# Editing a minibinder against a bacterial methyltransferase

The surface this binder covers on its target, a bacterial methyltransferase type 11, is made largely of loops, with nonpolar side chains, exposed backbone and charges lying side by side. The 72-residue binder meets it mainly through its second helix and third strand. Every structure and binding effect here comes from computation rather than measurement.

Target sequence: MLLDPKFVLEQAQLAQGMSVTDLGAGNVGHFVIPASRIVGENGSVCAVDIQQSALSGIESRALLEGLSNIQYLQGDIERENGVNLPSSSQDIVLIVNNLGISKHKDKIASEALRLAKVSGKVVVVDWKPSGAIFGLGPKQEDRVSKEESIKLFASKNFKIDKIFNAGTSHWGFIAVRVA

Starting binder, the first lead: QLPKNVFVIRFGKESFEFTRDQPEYVLKAMDKHKFSSKQRIQILEGLMAFLGLSNERSVRMVVVLTDDDRDR

Predicted structure:
Amino acid sequence: MLLDPKFVLEQAQLAQGMSVTDLGAGNVGHFVIPASRIVGENGSVCAVDIQQSALSGIESRALLEGLSNIQYLQGDIERENGVNLPSSSQDIVLIVNNLGISKHKDKIASEALRLAKVSGKVVVVDWKPSGAIFGLGPKQEDRVSKEESIKLFASKNFKIDKIFNAGTSHWGFIAVRVA
Amino acid sequence: QLPKNVFVIRFGKESFEFTRDQPEYVLKAMDKHKFSSKQRIQILEGLMAFLGLSNERSVRMVVVLTDDDRDR
């Protein structure tokens, strides 16, 4: 499997009762759905996407699977305060497959910092710049290296806690908010 | 009679349907149609979720492709 959301969420130590937000949650809730099951009824998941149609798709899937701990927020992750959630409120913030295609990577990192609790984690996962099987995934010019991304997050009030292989075509790391 | 899951890609007025025994046809559709980077991500994330569906019931999983303008 190219990307395994359960493995990624385990690297972040997502646990029952936590609050997690997925920045750019997408059409199917590939991370939102398994995250909802892990955090349980006493935790919460916020699915953030700029496209309302994407959020509707996640909501439909969540209803079919009997999940009721998901909030759906239309928001712009590339804008300061573009996500209508309180500062320092999230145990874990996810940025999956949204950094490379963004022309405002700095804004995404800043919004993730704002949302994370002090000592909270930001999980960053994206396509490797090379090694993509059969030309899958985004175009080469719309990819970002792990090294460039780590440099970006380290330039803010983050400490890089863990670097991991998120799959055959994806890199991953965890940044911990320090202040 | 086994349940059959259907994966649907919608792009404008076009709609492509695939069963779980035809995942290579999704890849062929991606080669034939010049999808944007965001659209390719949407298709692949959808395909990953689709391939993980159980056989307990028939599920129609629909991915509505959006345009590439994420700045709006």

Edited positions always belong to the binder.

## Trial 1: F to Y at position 35, R to P at 40, E to N at 45

I'm worried these edits might wreck binding. Should I be?

Prediction: Yes, binding worsens sharply.

No reliable pose emerges. In the current lead, R40 hydrogen-bonds to the backbone of target G135 and G137, and E45 to target N97, while F35 only grazes target K139. Proline cannot donate those bonds and may disrupt the second helix.

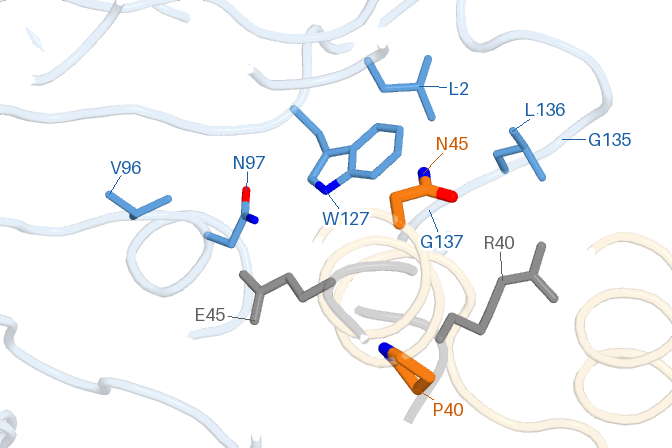
Edits at 40 and 45 overlaid on the lead's pose near target N97 and G137, with old side chains gray, new ones orange and target residues blue. Throughout, dashed lines are the polar contacts of just the one model drawn; only those that persist from model to model count as bonds in the text.

## Trial 2: M to L at position 48, T to L at 66, R to F at 70

How would you characterise the binding outcome?

Prediction: Severely impaired binding.

The complex becomes too uncertain to read. Binder M48 rests on target L2 and T66 on target Q51; R70 has no steady partner. Branched leucine may fit less well than flexible methionine, but that edit is not isolated.

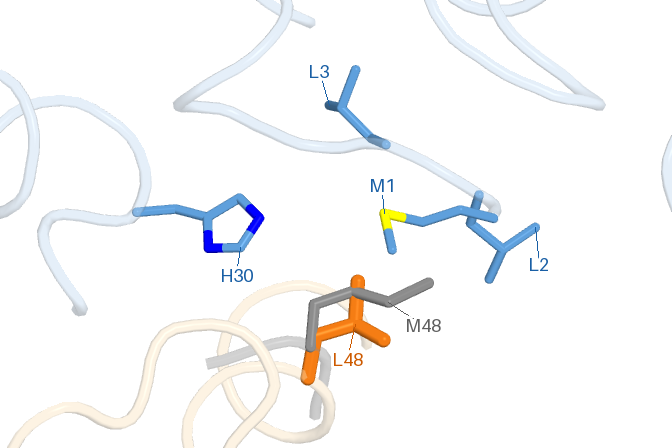
M to L at position 48, near target L2, L3 and H30.

## Trial 3: F to D at position 35, V to L at 63

Good or bad for binding?

Prediction: Very bad.

Binder D35 gains a backbone hydrogen bond to target K139, and L63 still lies against target N27. Elsewhere, binder M30 reaches target L136 and binder M61 leaves target R61. These modest shifts do not explain the drop.

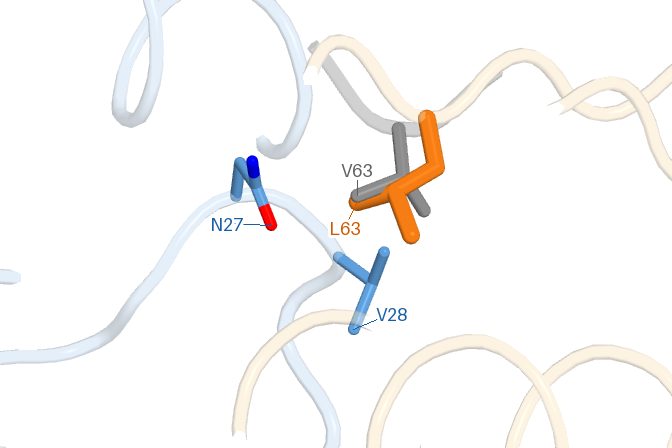
V to L at position 63, beside target N27 and V28.

## Trial 4: E to I at position 45, G to W at 46

Is this a gain-of-binding variant?

Prediction: No, it loses binding heavily.

No dependable pose remains. Isoleucine cannot reproduce binder E45's hydrogen bond to target N97, and tryptophan may be too bulky where glycine skims target V28.

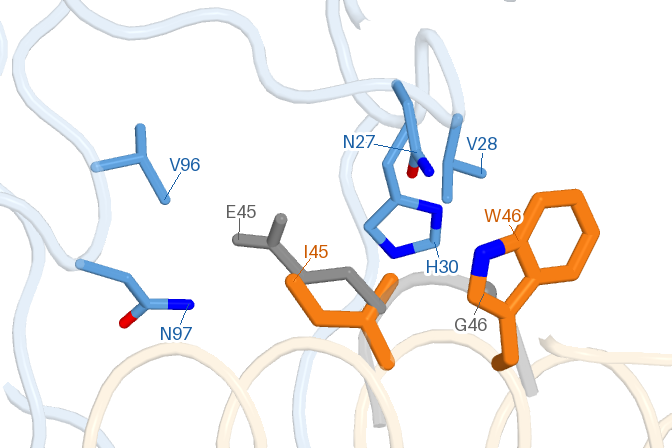
E to I at position 45 and G to W at 46, near target V28 and N97.

## Trial 5: R to K at position 40, I to L at 41, G to S at 46

Do these edits make the binder stick better?

Prediction: No, they make binding much worse.

The edits look conservative, yet the binder cannot be placed with confidence. Lysine lacks arginine's forked hydrogen-bonding tip, leucine reshapes a side chain nestled among target N97, I101 and P138, and serine adds bulk near target V28. Any could contribute.

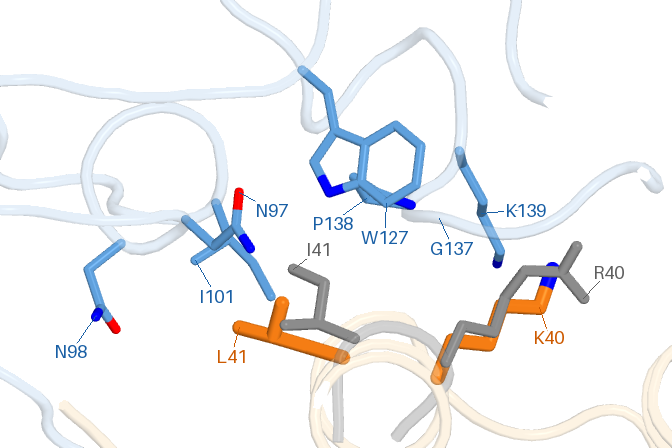
R to K at position 40 and I to L at 41, near target I101, G137 and P138.

## Trial 6: R to I at position 40, G to I at 46, M to W at 61

Should I fear for binding here?

Prediction: Yes, it weakens greatly.

Binder I40 touches target G137 but forfeits both of arginine's backbone bonds. I46 presses on target N27 and V28, while W61 retains little of methionine's contact with target V28 and R61. Binder V63 and V64 lose their hold on target N27, and E45 its bond to target N97, suggesting that added bulk pries this edge away.

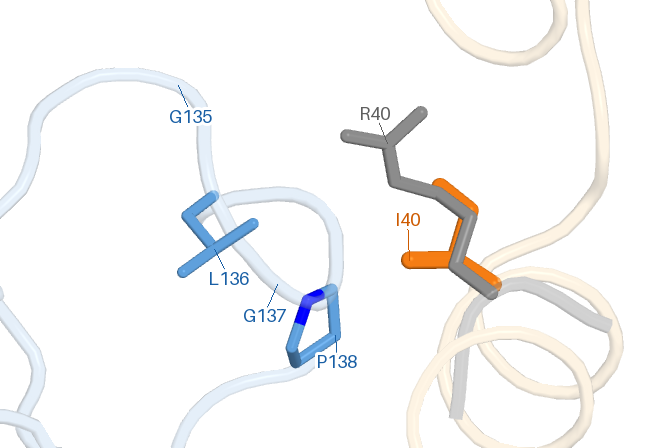
R to I at position 40, beside target G135 to P138.

## Trial 7: V to T at position 64, T to D at 66, D to N at 68

What is the effect on binding?

Prediction: Essentially unchanged binding.

The binder loses position 64's backbone bond and V63's contact, both with target N27. D66 only brushes target Q51, and position 68 stays unengaged. These contacts appear dispensable, and the current lead stands.

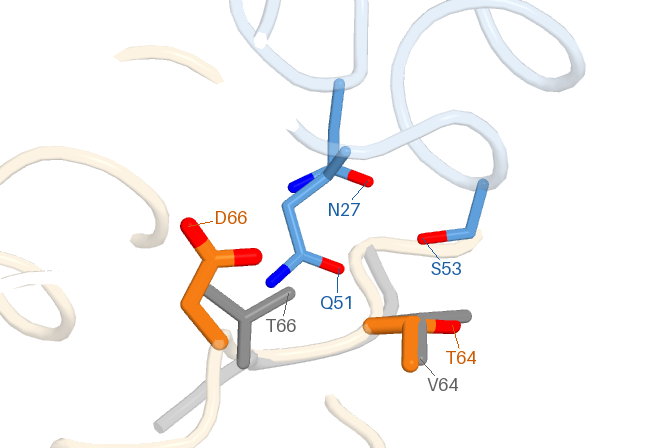
V to T at position 64 and T to D at 66, near target N27 and Q51.

## Trial 8: L to V at position 27, T to D at 66

Helpful or harmful for binding?

Prediction: Neither.

Binder V27 settles against target L136, which leucine only grazes, and M48 picks up target L3. D66 again loosens the contact with target Q51. The changes may be minor or may cancel; neither edit is kept.

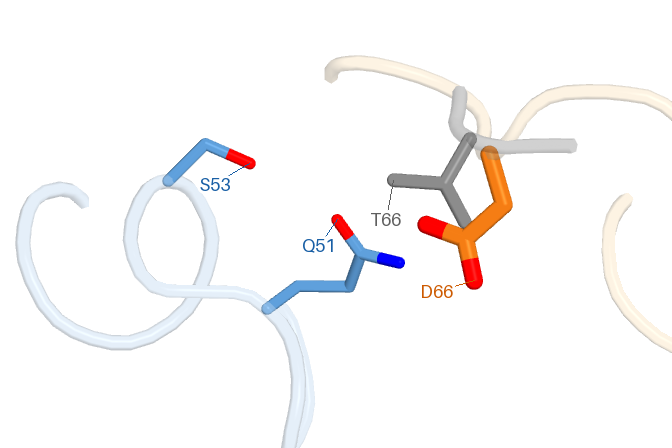
T to D at position 66, near target Q51 and S53.

## Trial 9: L to V at position 27, R to K at 40, A to E at 49

Does this count as a gain of binding?

Prediction: No, it loses binding.

Binder E49 keeps alanine's contact with target V28, adding a hydrogen bond to target H30 and a salt bridge to target R61. However, K40 drops the bonds to target G135 and G137, binder M61 leaves target R61, and V27 hardly reaches target L136. The lost bonds may outweigh the new ones.

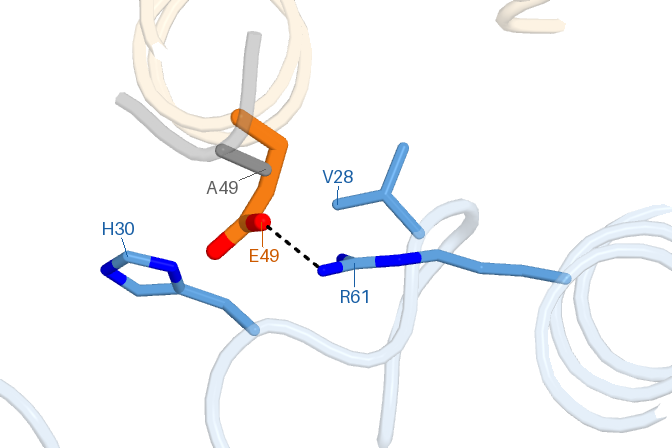
A to E at position 49, among target V28, H30 and R61.

## Trial 10: Y to E at position 25, L to S at 44

Would you expect this pair to stick better?

Prediction: Yes, it improves binding.

Binder L44 lies on target W127 and L136. Serine keeps the W127 contact and adds a hydrogen bond to the backbone of target G137. Binder L27 and M30 now meet target L136, perhaps because the smaller residue lets them approach, though R40, I41 and A49 each shed a contact. Position 25 has no steady partner either way, but may contribute indirectly. Both edits enter the current lead.

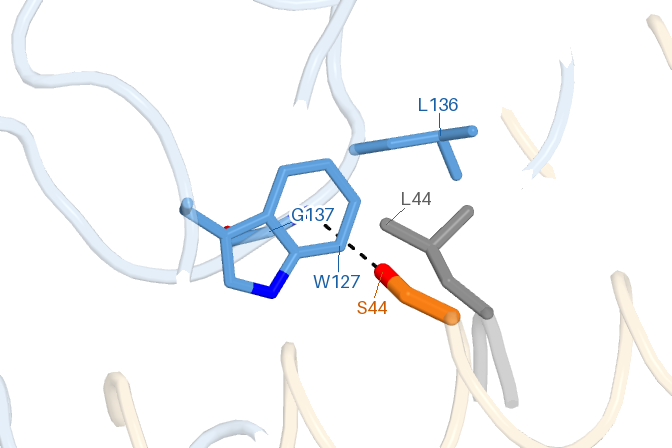
L to S at position 44, beside target W127, L136 and G137.

## Trial 11: L to V at position 27, G to L at 52, L to E at 53

Could these edits ruin binding?

Prediction: No, they should enhance it.

Binder V27 adds target F134 to its contacts with G135 and L136. Binder P23 and E24 also reach F134, and binder L47 meets L136. L52 covers target L2, where glycine offers nothing. E53 turns a glancing contact with target R61 into a salt bridge, despite nearby target E65. Broader nonpolar burial and charge pairing plausibly share the credit, and all three edits are carried forward.

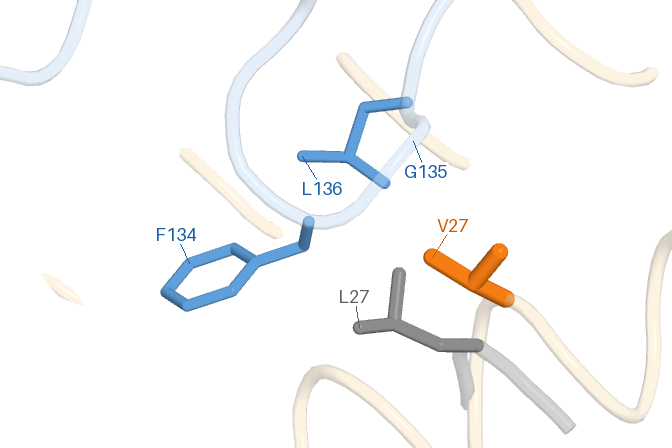
L to V at position 27, against target F134, G135 and L136.

## Trial 12: S to I at position 37, T to Y at 66, R to H at 72

How does binding fare?

Prediction: It is badly impaired.

No trustworthy pose results. Binder S37 hydrogen-bonds to target D142 and the backbone of K139, and isoleucine has no hydroxyl for that job. This seems the likeliest cause, since T66 and R72 only skim the target.

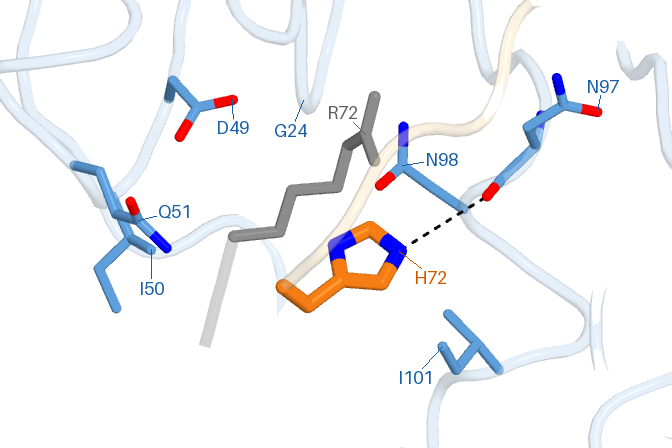
R to H at position 72, near target I50 and Q51.

## Trial 13: G to Y at position 46, M to W at 48, R to H at 72

Good news or bad for binding?

Prediction: Very bad.

The binder's placement becomes unreliable. In the current lead, M48 fits among target L3, H30, W127 and H170, and G46 sits near target V28. Large rigid rings probably crowd these sites; R72 has little contact to lose.

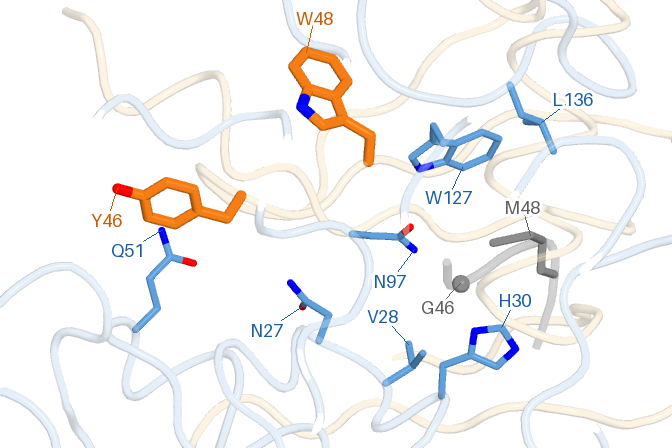
G to Y at position 46 and M to W at 48 overlaid on the lead's pose, near target V28, H30 and W127.

## Trial 14: G to R at position 46, A to E at 49, R to D at 70

Should this be considered a gain-of-binding variant?

Prediction: No, it loses a great deal.

Binder R46 meets target V28 but brings positive charge close to target R61. E49 bonds to target H30 and pairs with R61, while binder E53 loses its own bridge there, suggesting competition. Binder M48 slips off target H30, and position 70 remains unengaged.

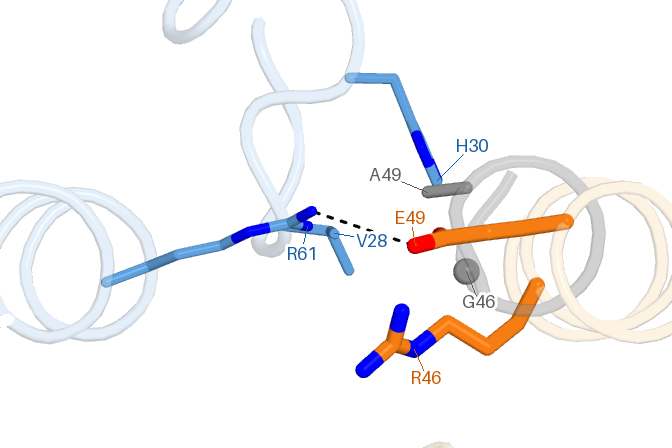
G to R at position 46 and A to E at 49, near target V28, H30 and R61.

## Trial 15: S to I at position 44, E to D at 56, R to D at 70

In your view, does the binder stick better with these?

Prediction: No, binding gets far worse.

Binder I44 still touches target W127 and L136 but cannot bond to G137, and binder P23, E24 and V27 all leave target F134. The shorter D56 loses the salt bridge to target K6; D70 has no steady partner. The result fits a preference for serine at 44 without proving it.

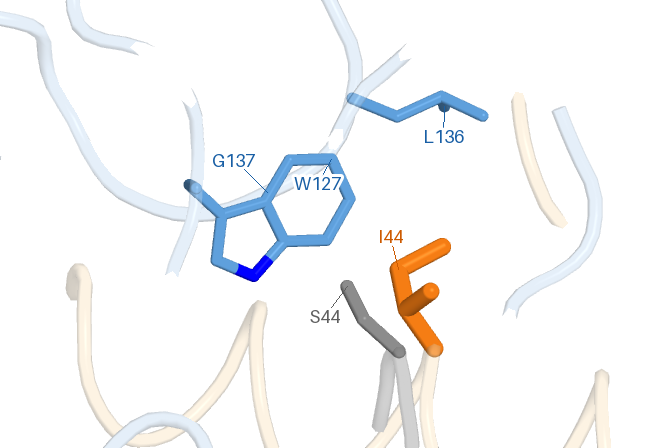
S to I at position 44, beside target W127, L136 and G137.

## The resulting design

The best design comes from trial 11 and is predicted to bind far better than the start. It carries binder E25, V27, S44, L52 and E53.

Final sequence: QLPKNVFVIRFGKESFEFTRDQPEEVVKAMDKHKFSSKQRIQISEGLMAFLLESNERSVRMVVVLTDDDRDR

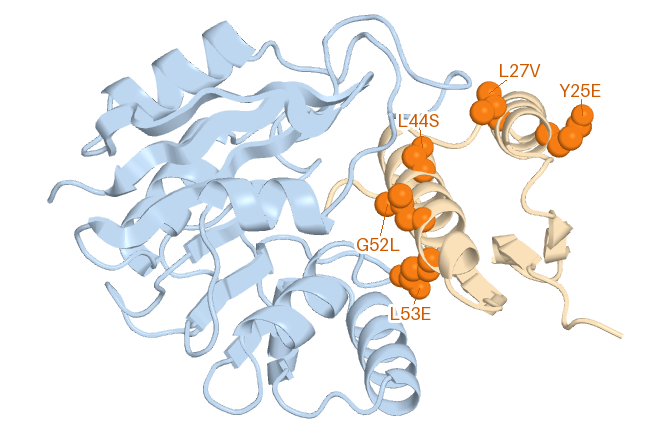
The final complex, target pale blue and binder pale orange, with changed side chains as orange spheres.

## What this target wants

The predictions favor polar side chains along the target's G135 to D142 loop: binder S37, R40 and a small hydrogen-bond donor at 44. Binder E45 adds a bond to target N97.

They also favor well-fitted nonpolar residues: binder V27 and M30 on the target's F134 to L136 stretch, I41 against target I101 and P138, flexible M48 beside target W127, and L52 on target L2. Binder glutamates at 53 and 56 pair with target R61 and K6, while positions 64 to 68 seem more forgiving.

Avoid replacing binder R40, enlarging G46 or putting a bulky ring at 48. Every such variant fares worse in the models, although each also carries other edits.